# Substitutions in a nanobody against a DUF6922 protein

The target is a DUF6922 domain-containing protein from the Microgenomates group.

Target sequence: MIPKRLQGVLWSKRVSKLDKKRDAAYIVHQVLAHGGWQDLGWLIRTYGLGRIKRVFLDNPFRGYRPEKLNFAARILLGLKGFDEGKYGQTQLGRSR

Starting nanobody: EVQLVESGGGLVQAGGSLRLSCVASGITLKDNLLAWYRQPPGNERDWVATIFRTRGEYADSVKGRFTVSRDNAKNTLYLQMNSLEPEDTATYYCWDITYDIWGQGTLVTVSS

Modelled complex:
């Protein structure tokens, strides 16, 4: 069951209507990009780091601020190289 | 039985240093997302630092003064606190974020 407190992070749909498997890409990215430490703990317990990494890589998402992307991708998921342009805003291209 | 036990707190003068320890039993801390939080008197718990493997993240108020680390052989999380200020007075808690387990806390009092 998805905790009700995550509604502030999972704002596009009511938590009661979300499914952990069907909506995994949305849930993973929203929590990685916008969640607090408690939310990250829930994410890791729910999916495991291996599945989070697979979902992250298979489903690019352009919602990350640079510091959040760096922590999520490089520190938490251990990615050494990935196409950052698919996930975060480039400094020159995003403002337009 | 799973436990996290903090120690190393006490009374210290402003400008001083303390090292807090958080020893785990019943679980292994290796590869877990671990944090320190503190609760100032009469306030809610505030984030202090988080560590994953060897990489630490810090609250702005403690950057450059506090260092989080771990010793996997001793199953222990550490917080080195330097240049302590009276505003650092709080009960300090360790948290295994991965398993959602908290310690009972250790009191740090910083006097001027």
């Amino acid at each position: 069951m998805i905790p009700k407190r995550l509604q502030g992070v999972l704002w596009s749909k009511r938590v009661s209507k979300l499914d952990k498997k069907r909506d995994a890409a949305y849930i993973v990215h929203q929590v990685l990009a916008h969640g607090g430490w408690q939310d990250l703990g829930w994410l890791i317990r729910t999916y495991g780091l291996g599945r989070i990494k697979r979902v992250f890589l298979d489903n690019p998402f352009r919602g990350y601020r640079p510091e959040k992307l760096n922590f999520a991708a490089r520190i938490l998921l251990g990615l050494k190289g990935f196409d950052e342009g698919k996930y975060g805003q480039t400094q020159l291209g995003r403002s337009r | 039985e799973v436990q996290l036990v903090e120690s190393g707190g006490g009374l210290v003068q402003a400008g001083g240093s303390l090292r807090l320890s958080c020893v785990a039993s019943g679980i292994t801390l290796k590869d877990n997302l671990l944090a320190w939080y503190r609760q100032p008197p009469g306030n809610e718990r505030d984030w202090v630092a988080t560590i994953f493997r060897t990489r630490g993240e810090y609250a702005d108020s403690v950057k450059g003064r506090f260092t989080v680390s771990r010793d996997n052989a001793k199953n222990t999380l550490y917080l080195q606190m330097n240049s302590l200020e009276p505003e650092d007075t709080a009960t300090y808690y360790c948290w295994d974020i991965t398993y959602d387990i908290w310690g009972q806390g250790t009191l740090v009092t910083v006097s001027s």

Every structure and every effect on binding described here is computed rather than measured.

## CDR2 and CDR1 at the target's helices

R55Y, in CDR2 (numbered sequentially along the chain), leaves the nanobody a stronger predicted binder. Arg55 rests against the target's Ile75, whereas Tyr55 reaches both Ile75 and Phe71. An aromatic ring probably suits these hydrophobic residues better than a flexible, charged side chain does. Elsewhere, the binder's Asp100 comes into contact with the target's Arg45. This variant becomes the working design.

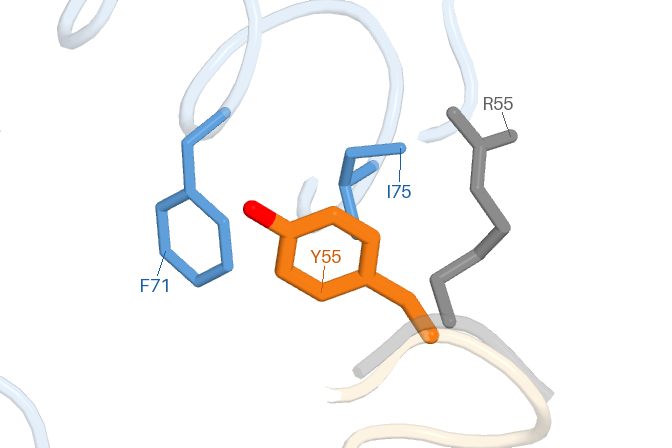
R55Y beside the target's Phe71 and Ile75, with the old side chain in gray, the new one in orange and target residues in blue. In every panel, a dashed line is a polar contact in that particular model; the text counts only contacts that most of the models share.

The bottom line on T50S, also in CDR2, is much poorer predicted binding. In the working design, Thr50 both packs against the target's Trp37 and hydrogen-bonds to it. Serine keeps only the packing, and the binder's Glu57 takes up a hydrogen bond to Trp37 while its Trp95 loses touch with that residue. Threonine's methyl group may help hold its hydroxyl in position. Thr50 stays.

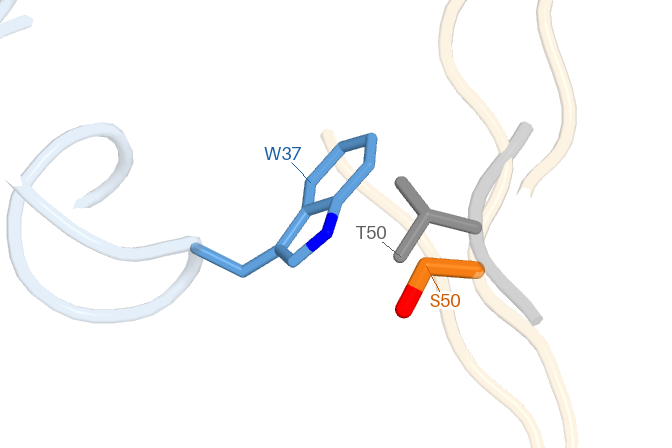
T50S beside the target's Trp37.

For L33P in CDR1 together with Y55F, the computed consequence is that binding worsens sharply. Leu33 normally touches the target's Trp37 and Leu40, and Tyr55 its Phe71 and Ile75, but this variant cannot be placed reliably on the target. Proline restricts the backbone and could distort CDR1, although its effect cannot be separated from the loss of the tyrosine hydroxyl. Neither substitution is kept.

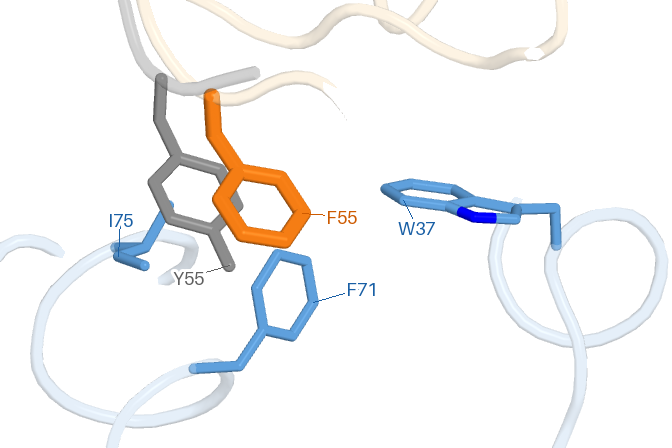
Y55F with the target's Trp37, Phe71 and Ile75.

With T50F, the nanobody is predicted to bind far more weakly than the working design. Phenylalanine touches the target's Trp37 and extends to Phe71, but it cannot make threonine's hydrogen bond. The binder's Leu33 also trades its contact with the target's Trp37 for one with Ile44. The ring may be too bulky for this position, and Thr50 is retained.

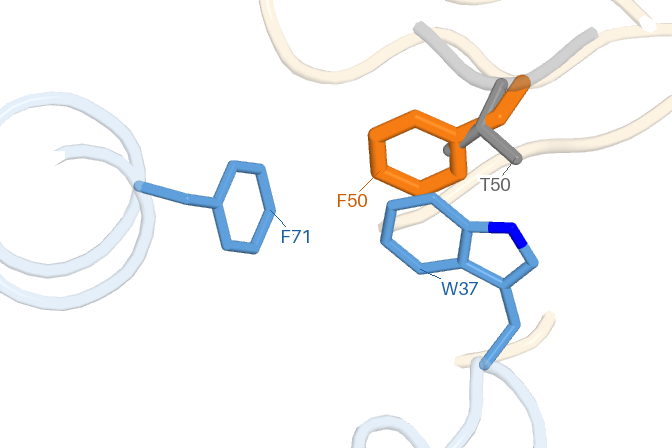
T50F with the target's Trp37 and Phe71.

The model suggests that T50I with Y55W leaves affinity lower than before. Ile50 touches the target's Trp37 without a hydrogen bond, while Trp55 adds Trp37 to the contacts that tyrosine makes. The binder's Thr98 gains the target's Ile44, but its Leu33 leaves Leu40, its Trp47 leaves Trp37, and its Ile97 loses a backbone hydrogen bond to Arg45. Together, the larger side chains seem to unsettle the surrounding interface, and both are dropped.

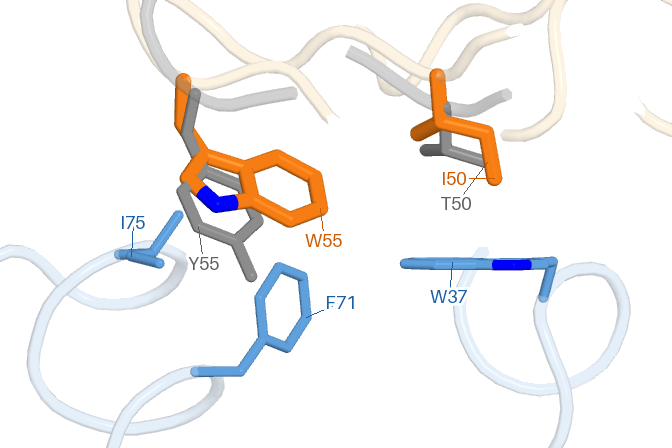
Y55W and T50I with the target's Trp37, Phe71 and Ile75.

## The three loops around the target's Trp37, Gln38 and Leu76

After F52Y in CDR2 and W95L in CDR3, the nanobody is expected to bind more tightly. Tyr52 lies against the target's Ile75 and Leu76 just as Phe52 does. Leu95 only grazes the target's Gln38, where Trp95 contacts both Gln38 and Trp37. These contacts do not explain the gain, and neither substitution can be credited alone. Both enter the working design.

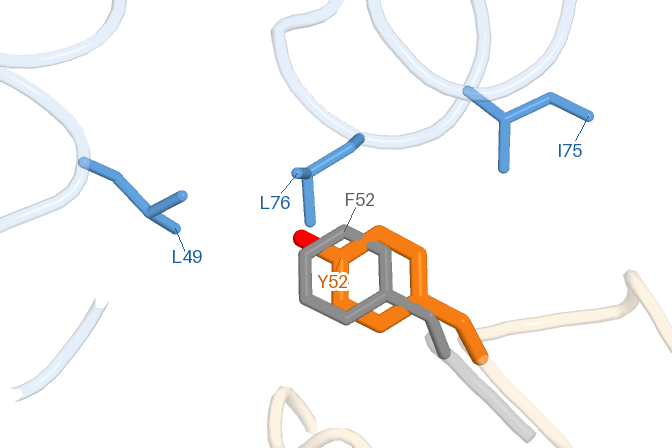
F52Y with the target's Leu49, Ile75 and Leu76.

T50S, made in this new background, leaves the nanobody a weaker predicted binder. Serine again touches the target's Trp37 but loses the hydrogen bond to it. The penalty is smaller this time, yet both results suggest that a hydroxyl alone is not enough without threonine's branched shape. The working design keeps Thr50.

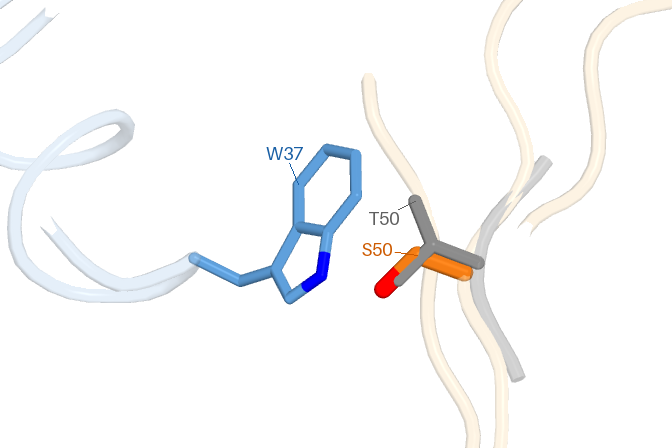
T50S next to the target's Trp37.

The bottom line on Y52R is far poorer modelled binding. Tyr52 sits on the target's Ile75 and Leu76, whereas Arg52 meets the target's Trp11, with the whole nanobody docked differently. A charge is probably hard to accommodate against the hydrophobic pair that both phenylalanine and tyrosine cover. Tyr52 stays.

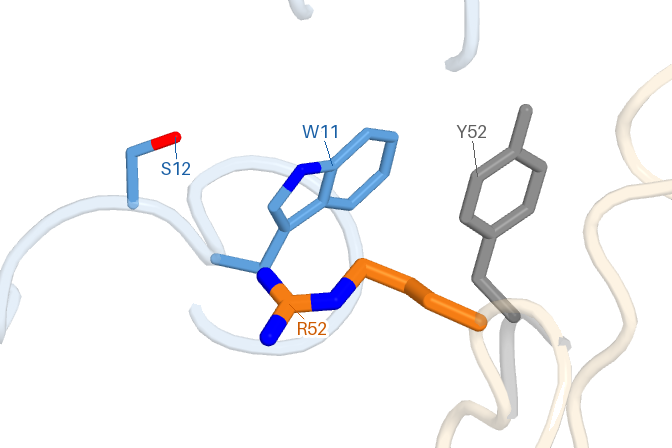
Y52R with the target's Trp11 and Ser12, with the old binder laid onto the new pose.

For L33I combined with T50I, the prediction is that binding worsens. Ile33 keeps leucine's contacts with the target's Trp37 and Leu40 and adds Ile44, while Ile50 gives up the hydrogen bond to Trp37. The binder's Tyr52 and Tyr55 both reach Trp37, and Tyr52 hydrogen-bonds to the target's Leu76 backbone. However, the binder's Trp47 leaves Trp37, and its Ile97 and Asp100 lose their links to the target's Arg45. The new contacts apparently do not repay these losses, and the pair is set aside.

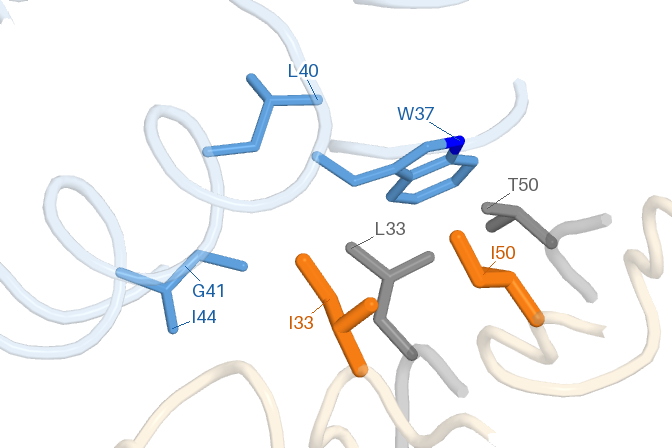
L33I and T50I with the target's Trp37, Leu40, Gly41 and Ile44.

With L95Y, the nanobody is predicted to bind more strongly than the working design. Leucine hardly reaches the target's Gln38, but tyrosine settles against it. The longer, flat side chain plausibly gives the glutamine a broader surface to lie on. Tyr95 is carried forward with Tyr52 and Tyr55.

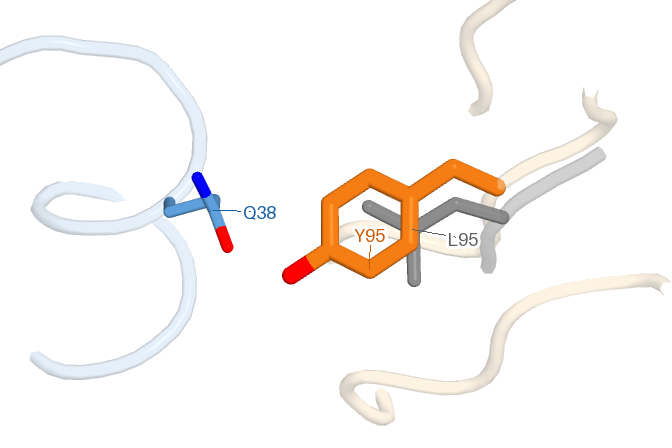
L95Y beside the target's Gln38.

## CDR2 at the target's Phe71 and Ile75

The model suggests that Y55K leaves affinity much lower than before. Lysine keeps tyrosine's contact with the target's Ile75 but loses Phe71, echoing the original arginine. Both positively charged residues fare worse than tyrosine, which supports the inference that this patch prefers an uncharged ring spanning the two side chains. Tyr55 remains.

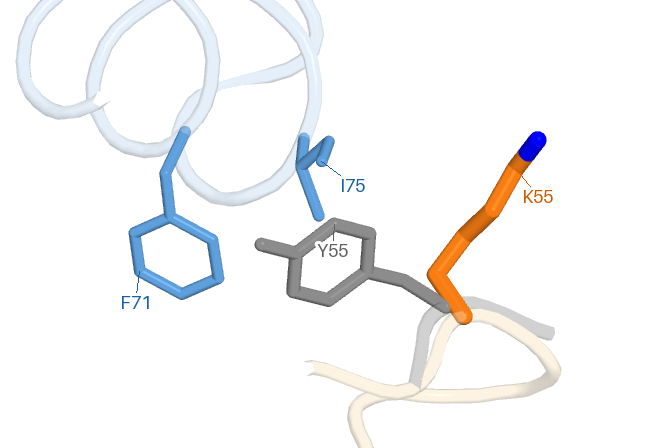
Y55K with the target's Phe71 and Ile75.

## CDR3 along the target's Trp37 to Arg45

After D100Q, the nanobody is expected to bind much more loosely. In the working design, Asp100 forms a salt bridge with the target's Arg45. Neutral glutamine still touches the arginine but cannot pair with its charge, which is the likely cost. New contacts from the binder's Leu33 to the target's Ile44, and from its Tyr52 to the Leu76 backbone, do not compensate. Asp100 is kept.

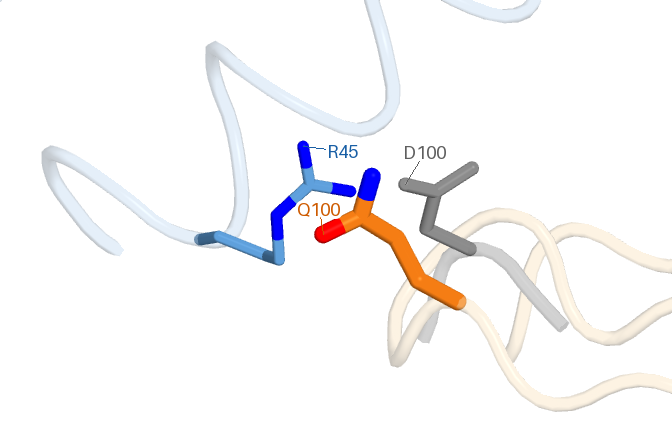
D100Q beside the target's Arg45.

I97T leaves the nanobody a far weaker predicted binder. The backbone hydrogen bond to the target's Arg45 survives, but the smaller, more polar threonine loses isoleucine's packing against Trp37. The binder's Thr50 also loses its hydrogen bond to Trp37, and its Tyr95 parts from the target's Gln38. Ile97 appears to support neighboring contacts as well as its own, and it stays.

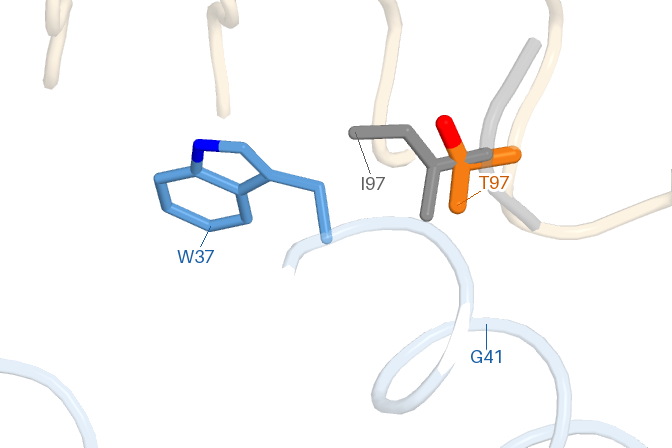
I97T with the target's Trp37 and Gly41.

The bottom line on Y95D is much poorer computed binding. Aspartate makes a hydrogen bond to the target's Gln38 in place of tyrosine's packing. That bond probably cannot repay both the lost ring surface and the cost of drawing a charged group partly out of water. Tyr95 is retained.

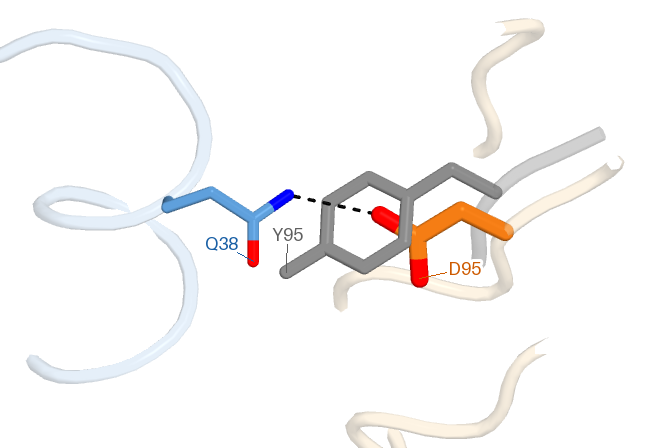
Y95D beside the target's Gln38.

## CDR2 and CDR1 around the target's Trp37

For T50E, the modelled consequence is that binding worsens greatly. Glutamate touches the target's Trp37 but lacks threonine's hydrogen bond. The binder's Leu33 gains the target's Ile44, and its Tyr52 gains Trp37 and a bond to the Leu76 backbone, while its Trp47 and Asp100 lose their packing against Trp37 and Arg45, respectively. A long, charged side chain seems ill suited to this spot beside the indole ring, and the substitution is discarded.

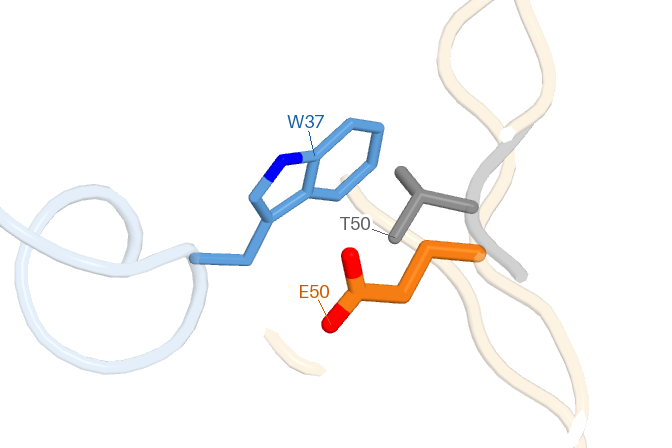
T50E beside the target's Trp37.

With L33I alone, the nanobody is predicted to bind more weakly than the working design. Isoleucine again adds the target's Ile44 to Trp37 and Leu40, and the binder's Tyr52 and Tyr55 gain the same contacts as in the L33I and T50I pair. Yet the target's Trp37 loses both the binder's Trp47 and the Thr50 hydrogen bond, and its Gln38 loses Tyr95. Branching closer to the backbone may shift the fit around Trp37. Leu33 stays.

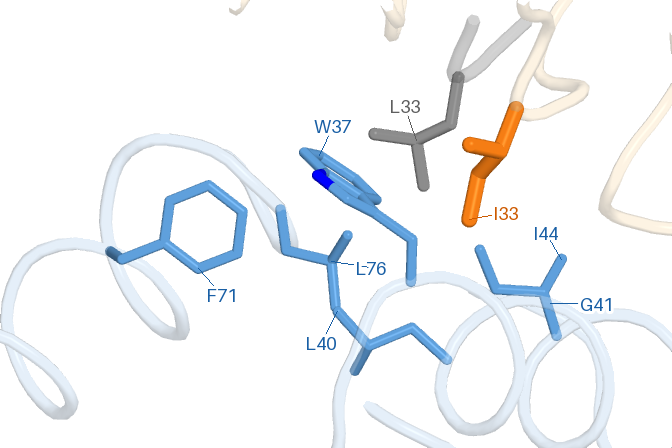
L33I with the target's Trp37, Leu40, Gly41, Ile44, Phe71 and Leu76.

The model suggests that T50G with Y55T leaves affinity far lower than before. No trustworthy arrangement of the complex emerges, so the new contacts are unknown. The pair removes both the side chain that hydrogen-bonds to the target's Trp37 and the ring that covers its Phe71 and Ile75. Either loss could contribute, and neither substitution is adopted.

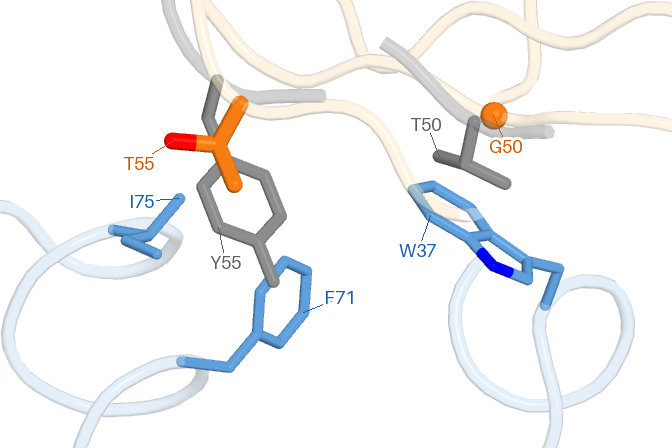
Y55T and T50G with the target's Trp37, Phe71 and Ile75.

## The whole interface

The best design carries F52Y, R55Y and W95Y, the last reached by way of leucine. It is predicted to bind far better than the starting nanobody, and its interface is modelled with confidence.

Final nanobody: EVQLVESGGGLVQAGGSLRLSCVASGITLKDNLLAWYRQPPGNERDWVATIYRTYGEYADSVKGRFTVSRDNAKNTLYLQMNSLEPEDTATYYCYDITYDIWGQGTLVTVSS

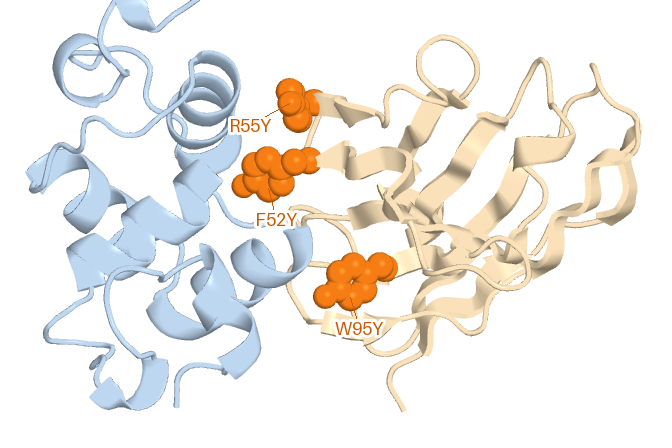
The final complex, with the target in pale blue, the binder in pale orange and the side chains that differ from the start as orange spheres.

The predictions favor a binder that surrounds the target's Trp37, here with Leu33, framework Trp47, Thr50, Glu57 and Ile97. Position 50 does best as a small, hydrogen-bonding threonine, 33 as leucine and 97 as hydrophobic isoleucine. They also favor aromatic rings, here all tyrosines, at binder positions 52, 55 and 95: the first against the target's Ile75 and Leu76, the second across Phe71 and Ile75, and the third on Gln38. At binder position 100, they favor a negative charge paired with the target's Arg45.

They disfavor positive charge at binder positions 52 and 55, negative charge at 50 and 95, and a neutral replacement at 100. Even conservative substitutions near the target's Trp37 deserve caution, since variants that gain contacts while disturbing the existing ones there are repeatedly predicted to bind less well.